The binder covers a mostly helical patch of a bacterial nitroreductase family protein, where nonpolar side chains lie among lysines and acidic residues, with loops at the edges.

Target: MEFNEILVNRRAIREYEDRDVPFSIIEDILQDACFAPTARNLQPCRFIIIRDRSFMKRISDECKKNLLADIINDPADPLREYESRFCDPQYNIFHNAPCVVYIVGSMGASLIDVDGALTAAYIMFSATARKLGTCWIGLGTHIRDQRIIDDMGIPKDYRIIAPITIGYPLEIPLAAERHDPVIVKIIQ

Starting binder: GLIEVLKKLLEKTDDPGMETLIRAVLKQAPKMSPERLRAYVPFAIAIFAESNEDDDDVEEIIELRNQ

Predicted starting complex, target first:
């Protein structure tokens, strides 16, 4: 797939086929993600690959519990419009994807959010090039139970940067409308 | 009623996240619509039933809900 096709075809996928992605393809995608630029080429991101659907459900339920508690305690919580969705026992925050990759990084790395976001973009582009779908699951950061954190294997002094689902798309949404770049100033 | 179900779940649960959620819901319950409060009960029961080994406790909670 040509680079321009990858750029225009990447979508946030929220419906996946009930079909596993071969582990070798996940490894190839993560190998491609190593080409993302990182501060001083430190490559500070670490990856947790989860292919166990029951463990993904355990994480989803944990995140939903914590999100609902936050919503109850704060009437101005911007996620309140999704309250009924989080209350639905059938709703899975990973959209029933066959795989989620958690990007984690050291809290001591001052540019870890930037490095992690670039790495996540390379994962999404590499998956798109292979006719796979991805979605950045921001809700998947809401884990507070230390038993789940330990079971995920998150290293000491590391935090979650981005959970990225990977799977075969069942439905591909229409492209979002995008405006032209807004150029504030040109200094010549 | 729904409050009694939530209180029983709070008594029985060993899940810290569920405990935190139920306490928050019970605190806000006087200000919540019945529809909003009712939305939390199926989720709370589903989580409890999956993690709880005592079928009598699960059945007791379901019977309370049905009252």
């Amino acid at each position: 797939m040509e680079f321009n096709e990858i750029l225009v075809n990447r979508r946030a996928i929220r419906e996946y086929e009930d079909r596993d992605v071969p582990f070798s393809i996940i490894e190839d995608i993560l190998q491609d993600a190593c080409f993302a630029p990182t501060a001083r080429n430190l490559q500070p991101c670490r990856f947790i690959i989860i292919r166990d659907r029951s463990f993904m459900k355990r994480i989803s339920d944990e995140c939903k519990k914590n999100l609902l508690a936050d919503i109850i305690n704060d009437p101005a919580d911007p996620l309140r419009e999704y309250e009924s969705r989080f209350c639905d026992p059938q709703y899975n925050i990973f959209h029933n994807a066959p795989c989620v990759v958690y990007i984690v990084g050291s809290m001591g790395a001052s540019l870890i959010d930037v490095d992690g976001a670039l790495t996540a973009a390379y994962i999404m582009f590499s998956a798109t090039a292979r006719k796979l779908g991805t979605c950045w699951i921001g809700l998947g950061t809401h884990i507070r139970d230390q038993r789940i954190i330990d079971d995920m294997g998150i290293p000491k002094d590391y935090r979650i940067i981005a959970p990225i689902t990977i799977g075969y798309p069942l439905e591909i949404p229409l492209a979002a409308e995008r405006h032209d770049p807004v150029i504030v100033k040109i200094i010549q | 009623g729904l409050i009694e179900v939530l209180k029983k779940l709070l008594e029985k649960t060993d899940d810290p996240g569920m405990e935190t959620l139920i306490r928050a819901v019970l605190k806000q319950a006087p200000k919540m619509s019945p529809e909003r409060l009712r939305a939390y009960v199926p989720f709370a029961i589903a989580i409890f039933a999956e993690s709880n080994e005592d079928d009598d406790d699960v059945e007791e909670i379901i019977e309370l809900r049905n009252q």

All structures and outcomes here are computed, so each change in binding is a prediction rather than a measurement. Each mutant is built on the best design so far and compared with it.

Q: How does the binder fare with D15E/R36L/E50R?

A: It is a much poorer predicted binder, with no reliable pose. Originally, loop residue D15 forms a salt bridge with target K65, while R36 and E50 in helix 3 pair with target E83 and K57. The changes lengthen one acid, remove a charge and reverse another, so any may be responsible. The starting design stays.

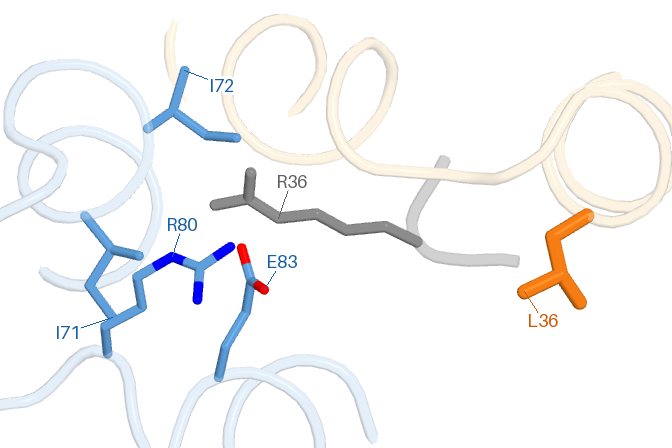
R36L, overlaid on the earlier pose near target R80 and E83, with the old side chain gray, the new one orange and target residues blue. Only one of the repeated predictions is pictured each time, with dashes for its possible hydrogen bonds; the text counts only contacts that most of the models share.

Q: What does F43M do in helix 3?

A: It is predicted to be harmless, but brings no gain and is not kept. The phenylalanine ring lies against target K64, K65, L68 and C87, whereas methionine holds only C87. Binder I47 picks up target K65, which may partly compensate.

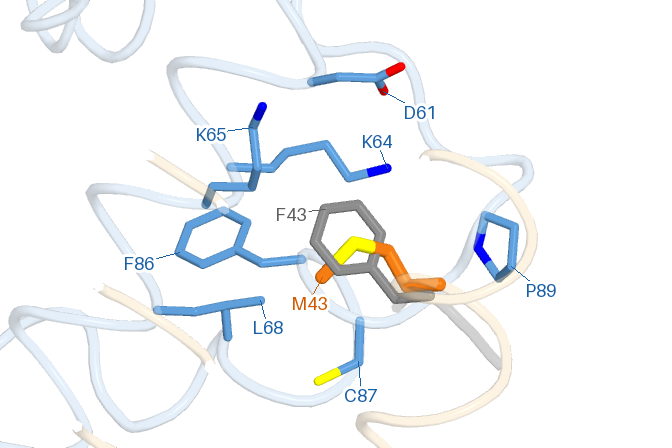
F43M beside target K64, K65, L68 and C87.

Q: What happens with A39V/Y40W, also in helix 3?

A: The mutant scores below the starting design and is dropped. Binder A39 rests on target C87, and Y40 touches target L68, I72, E83 and C87, hydrogen bonding to E83. Both replacements are bulkier, and tryptophan lacks the hydroxyl. Crowding is plausible, but there is no dependable pose to show it.

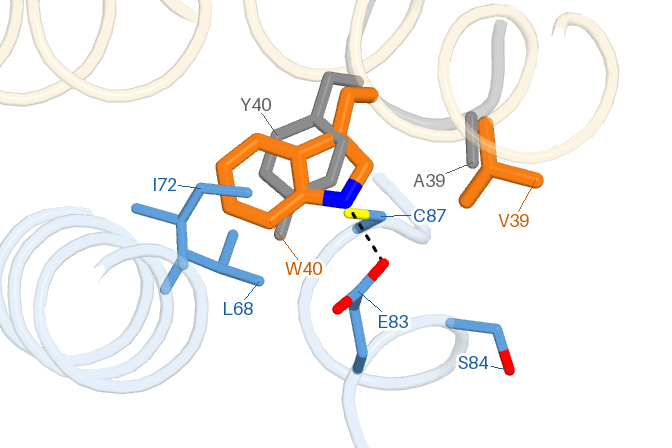
A39V/Y40W near target L68, I72, E83 and C87.

Q: How does G17S/M18L/Q28K in helix 2 compare?

A: It is predicted to improve binding greatly and becomes the best design so far. Binder G17 only grazed target K65; serine rests against it and hydrogen bonds to target E62 and N66. L18 and K28 keep their predecessors' contacts with target K65 and I72. Elsewhere, binder P16 gains target D145, and I47 gains K65. The serine's bonds are an attractive explanation, though the changes are not tested separately.

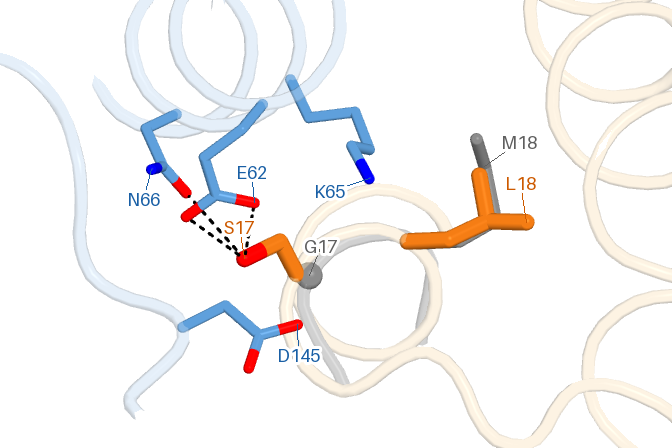
G17S and M18L with target E62, K65, N66 and D145.

Q: What follows from L21E/A46S?

A: The mutant scores far below the best design so far, has no trustworthy pose and is discarded. Binder L21 in helix 2 sits against target K65, L68 and A69, and A46 in helix 3 against target P89. Both changes put polar groups into nonpolar contacts. Burying glutamate's charge could be especially costly.

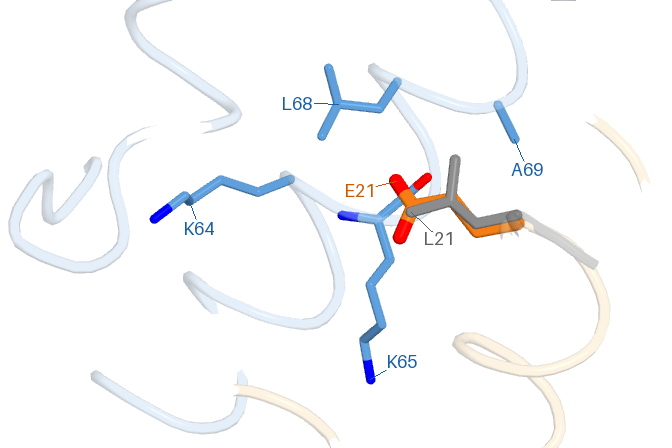
L21E, overlaid on the earlier pose near target K65, L68 and A69.

Q: What is the effect of P42R in helix 3?

A: It is predicted to be helpful and is carried forward. Proline makes no lasting target contact, and arginine only brushes target C87 and P89. Such light contact explains little. Proline lacks the backbone NH that helices use for hydrogen bonding, so replacing it may steady the helix.

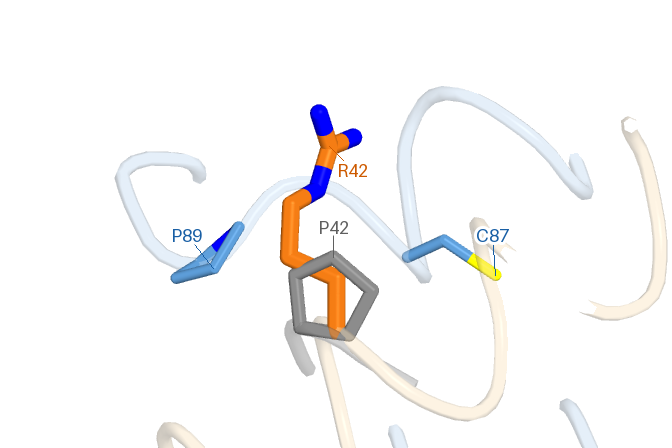
P42R near target C87 and P89.

Q: How does L21I/Y40V/F43A fare?

A: It is predicted to impair binding severely, leaves the pose uncertain and is not kept. Binder L21, Y40 and F43 surround target L68. Valine and alanine remove both rings and the hydrogen bond to target E83, while isoleucine branches closer to the backbone than leucine. Together they probably hollow out the interface.

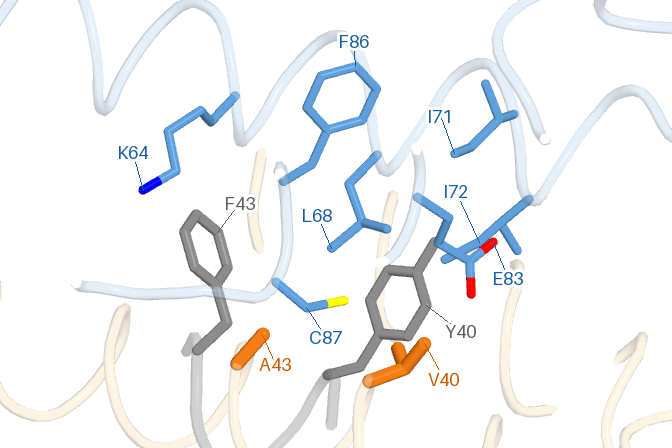
Y40V and F43A near target L68, I72, E83 and C87.

Q: And D15S/L21H?

A: This is a much poorer predicted binder, without a credible pose, and is set aside. Serine cannot make binder D15's salt bridge to target K65. Histidine brings a flat, polar ring to the spot where leucine fits against target L68 and A69. This pair alone cannot tell the two costs apart.

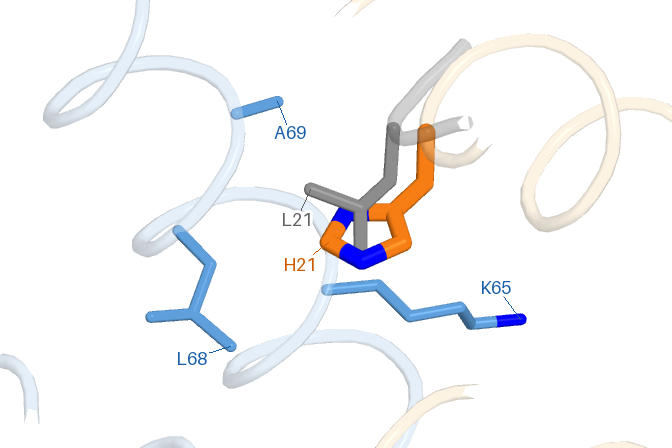
L21H beside target K65, L68 and A69.

Q: What does A24R/R36S do?

A: It scores about level with the best design so far and is not adopted. In helix 2, A24 touches target I72. Arginine keeps that contact, reaches target A69 and N73, hydrogen bonds to the A69 backbone and forms a salt bridge with target D70. Meanwhile S36 gives up the salt bridge to target E83, and binder L21 loses target K65. Gains and losses may cancel.

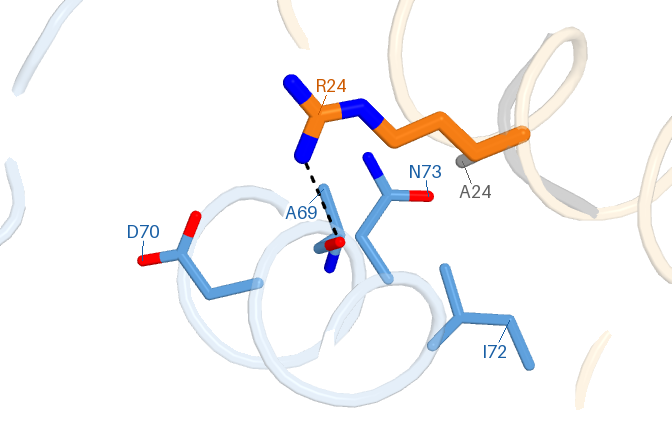
A24R with target A69, D70, I72 and N73.

Q: What comes of L18Y/A46P?

A: The pair is predicted to be harmless, with no advantage, and is left behind. Binder Y18 still meets target K65 and P46 still meets target P89, although binder D15 and I47 no longer press against K65. The larger ring finds no new partner. Why a proline is tolerated here in helix 3 is not clear from the contacts.

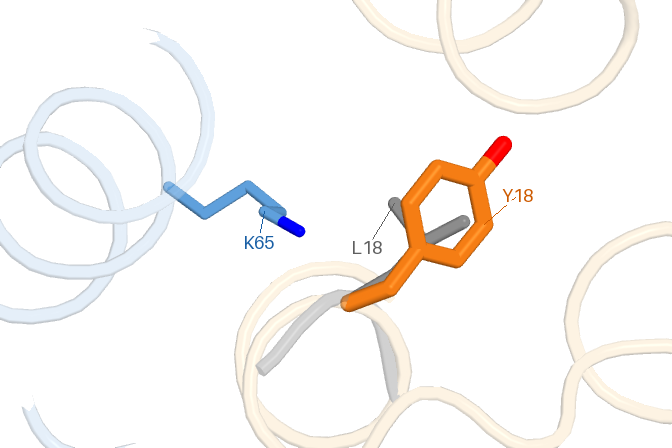
L18Y beside target K65.

Q: How does K28Y/R36Y compare?

A: It scores below the best design so far and is dropped. Binder Y28 keeps target I72 and adds N73, but Y36 only skims target E83, where arginine made a salt bridge. That loss may contribute, though the mutant with R36S lost it too and held level.

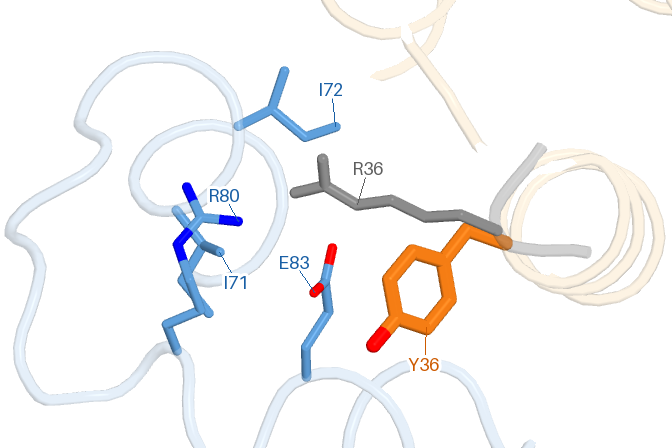
R36Y near target I72, R80 and E83.

Q: What happens with L21H/R36K/E50D?

A: The mutant is predicted to be very harmful, yields no reliable pose and is rejected. Binder K36 and D50 keep their charges but have less reach toward target E83 and K57. Histidine again replaces the leucine facing target L68, making it a suspect, though the blame cannot be divided.

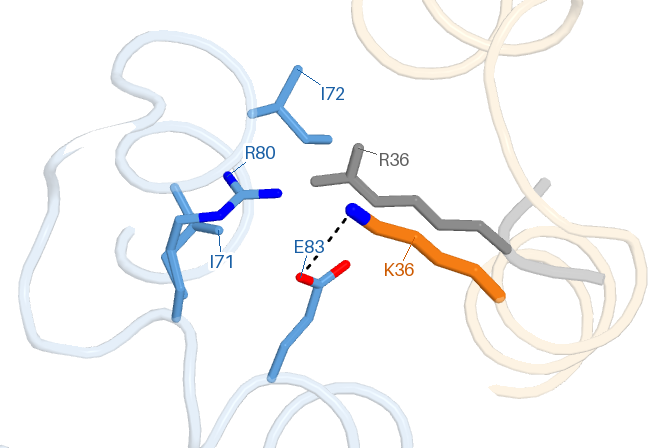
R36K near target R80 and E83.

Q: What does D15S do alone?

A: It is predicted to impair binding and is not kept. Serine hydrogen bonds to target K65 but loses the salt bridge and snug contact. That pairing seems to outweigh aspartate's repulsion from nearby target E62 and D145. The drop is smaller than with D15S/L21H on the same design, which points to an added cost from L21H.

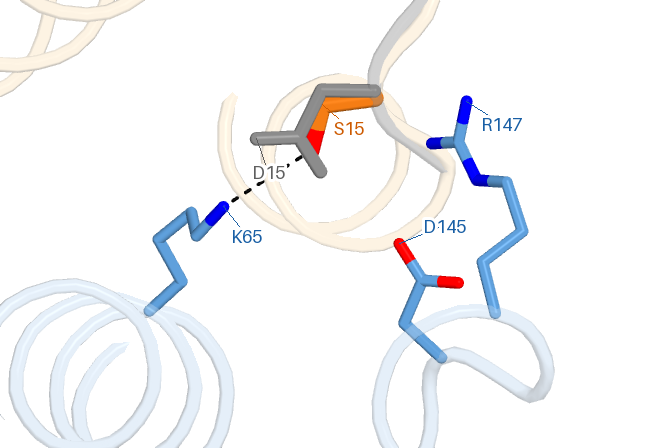
D15S with target K65, D145 and R147.

Q: What about A24K alone?

A: It is a much poorer predicted binder and is discarded. The pose shifts, with lysine leaving alanine's partner, target I72, to touch target P78 and pair with target E81. Binder P16 loses target D145, and L21 loses K65. The new salt bridge seems not to repay the displacement. Since arginine was accommodated here alongside R36S, charge and length alone do not explain the result.

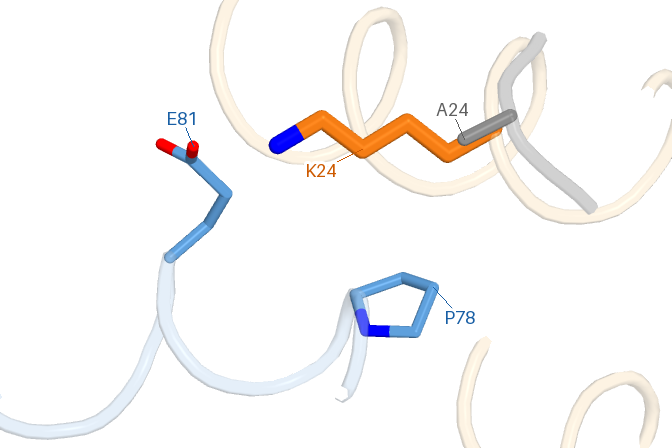
A24K with target P78 and E81, the old binder overlaid for comparison.

Q: How does I47V/N52S fare?

A: It is a better predicted binder and becomes the best design so far. In helix 3, the smaller V47 touches target D61 and K65 just as isoleucine did. Binder position 52 lies in a loop and has no lasting target contact before or after. The contacts do not explain the gain.

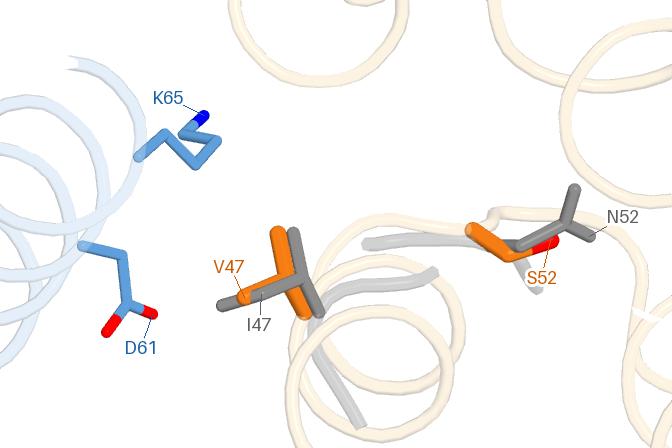
I47V/N52S, with target D61 and K65 drawn.

Q: What is the effect of L18I/R42P?

A: The mutant scores far below the best design so far and is not kept. Binder I18 still touches target K65, but P42 only grazes target P89, against which arginine had settled. Binder L21 loses K65, while D14 gains a salt bridge with target R147. Restoring proline undoes an earlier predicted gain, and isoleucine, less suited to helices than leucine, may add to the cost.

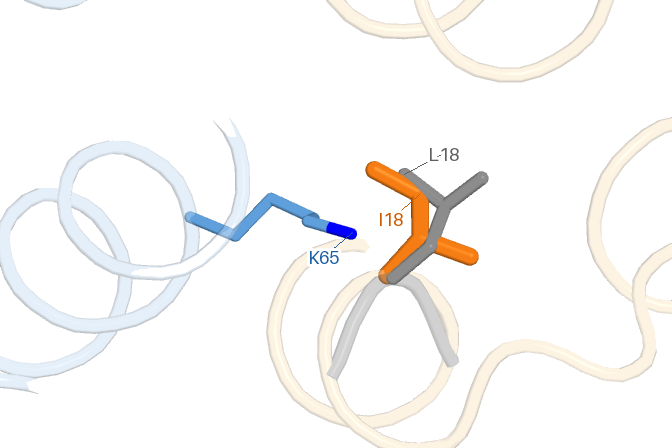
L18I beside target K65.

The best design overall carries G17S/M18L/Q28K/P42R/I47V/N52S. It is a much better predicted binder than the start, and its interface is modelled with confidence.

Final binder: GLIEVLKKLLEKTDDPSLETLIRAVLKKAPKMSPERLRAYVRFAIAVFAESSEDDDDVEEIIELRNQ

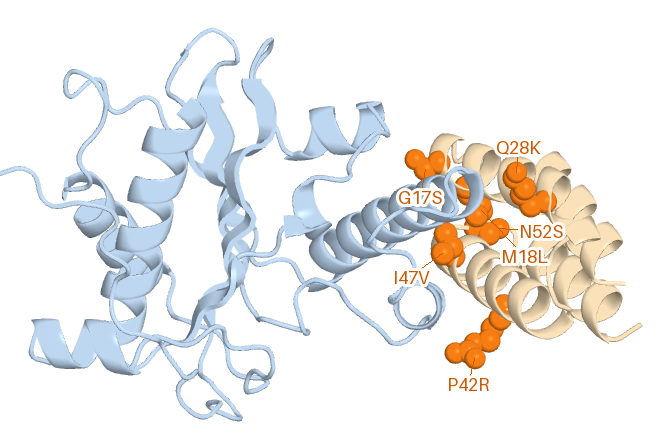
The whole final complex, with the target pale blue, the binder pale orange and side chains that differ from the start as orange spheres.

The predictions favor a nonpolar center over target L68, A69, I72 and C87, supplied by binder L21, Y40 and F43, with small alanines at 24 and 39. Every mutant that changes L21 or Y40 scores lower, although each carries other changes too. Methionine is tolerated at 43.

Around target K65, they favor aspartate at binder position 15 for the salt bridge and nonpolar side chains such as L18 and V47. Serine at 17, which hydrogen bonds to target E62 and N66, belongs to the mutant with the largest predicted gain. Near target P89, arginine is preferred to proline at binder position 42. Binder R36 and E50 supply charges opposite target E83 and K57, though neither is shown to be essential.

The predictions argue against polar residues at binder position 21, removing both central rings, enlarging 39 and 40 together, serine at 15 and lysine at 24. A new salt bridge is not enough if the rest of the interface is disturbed.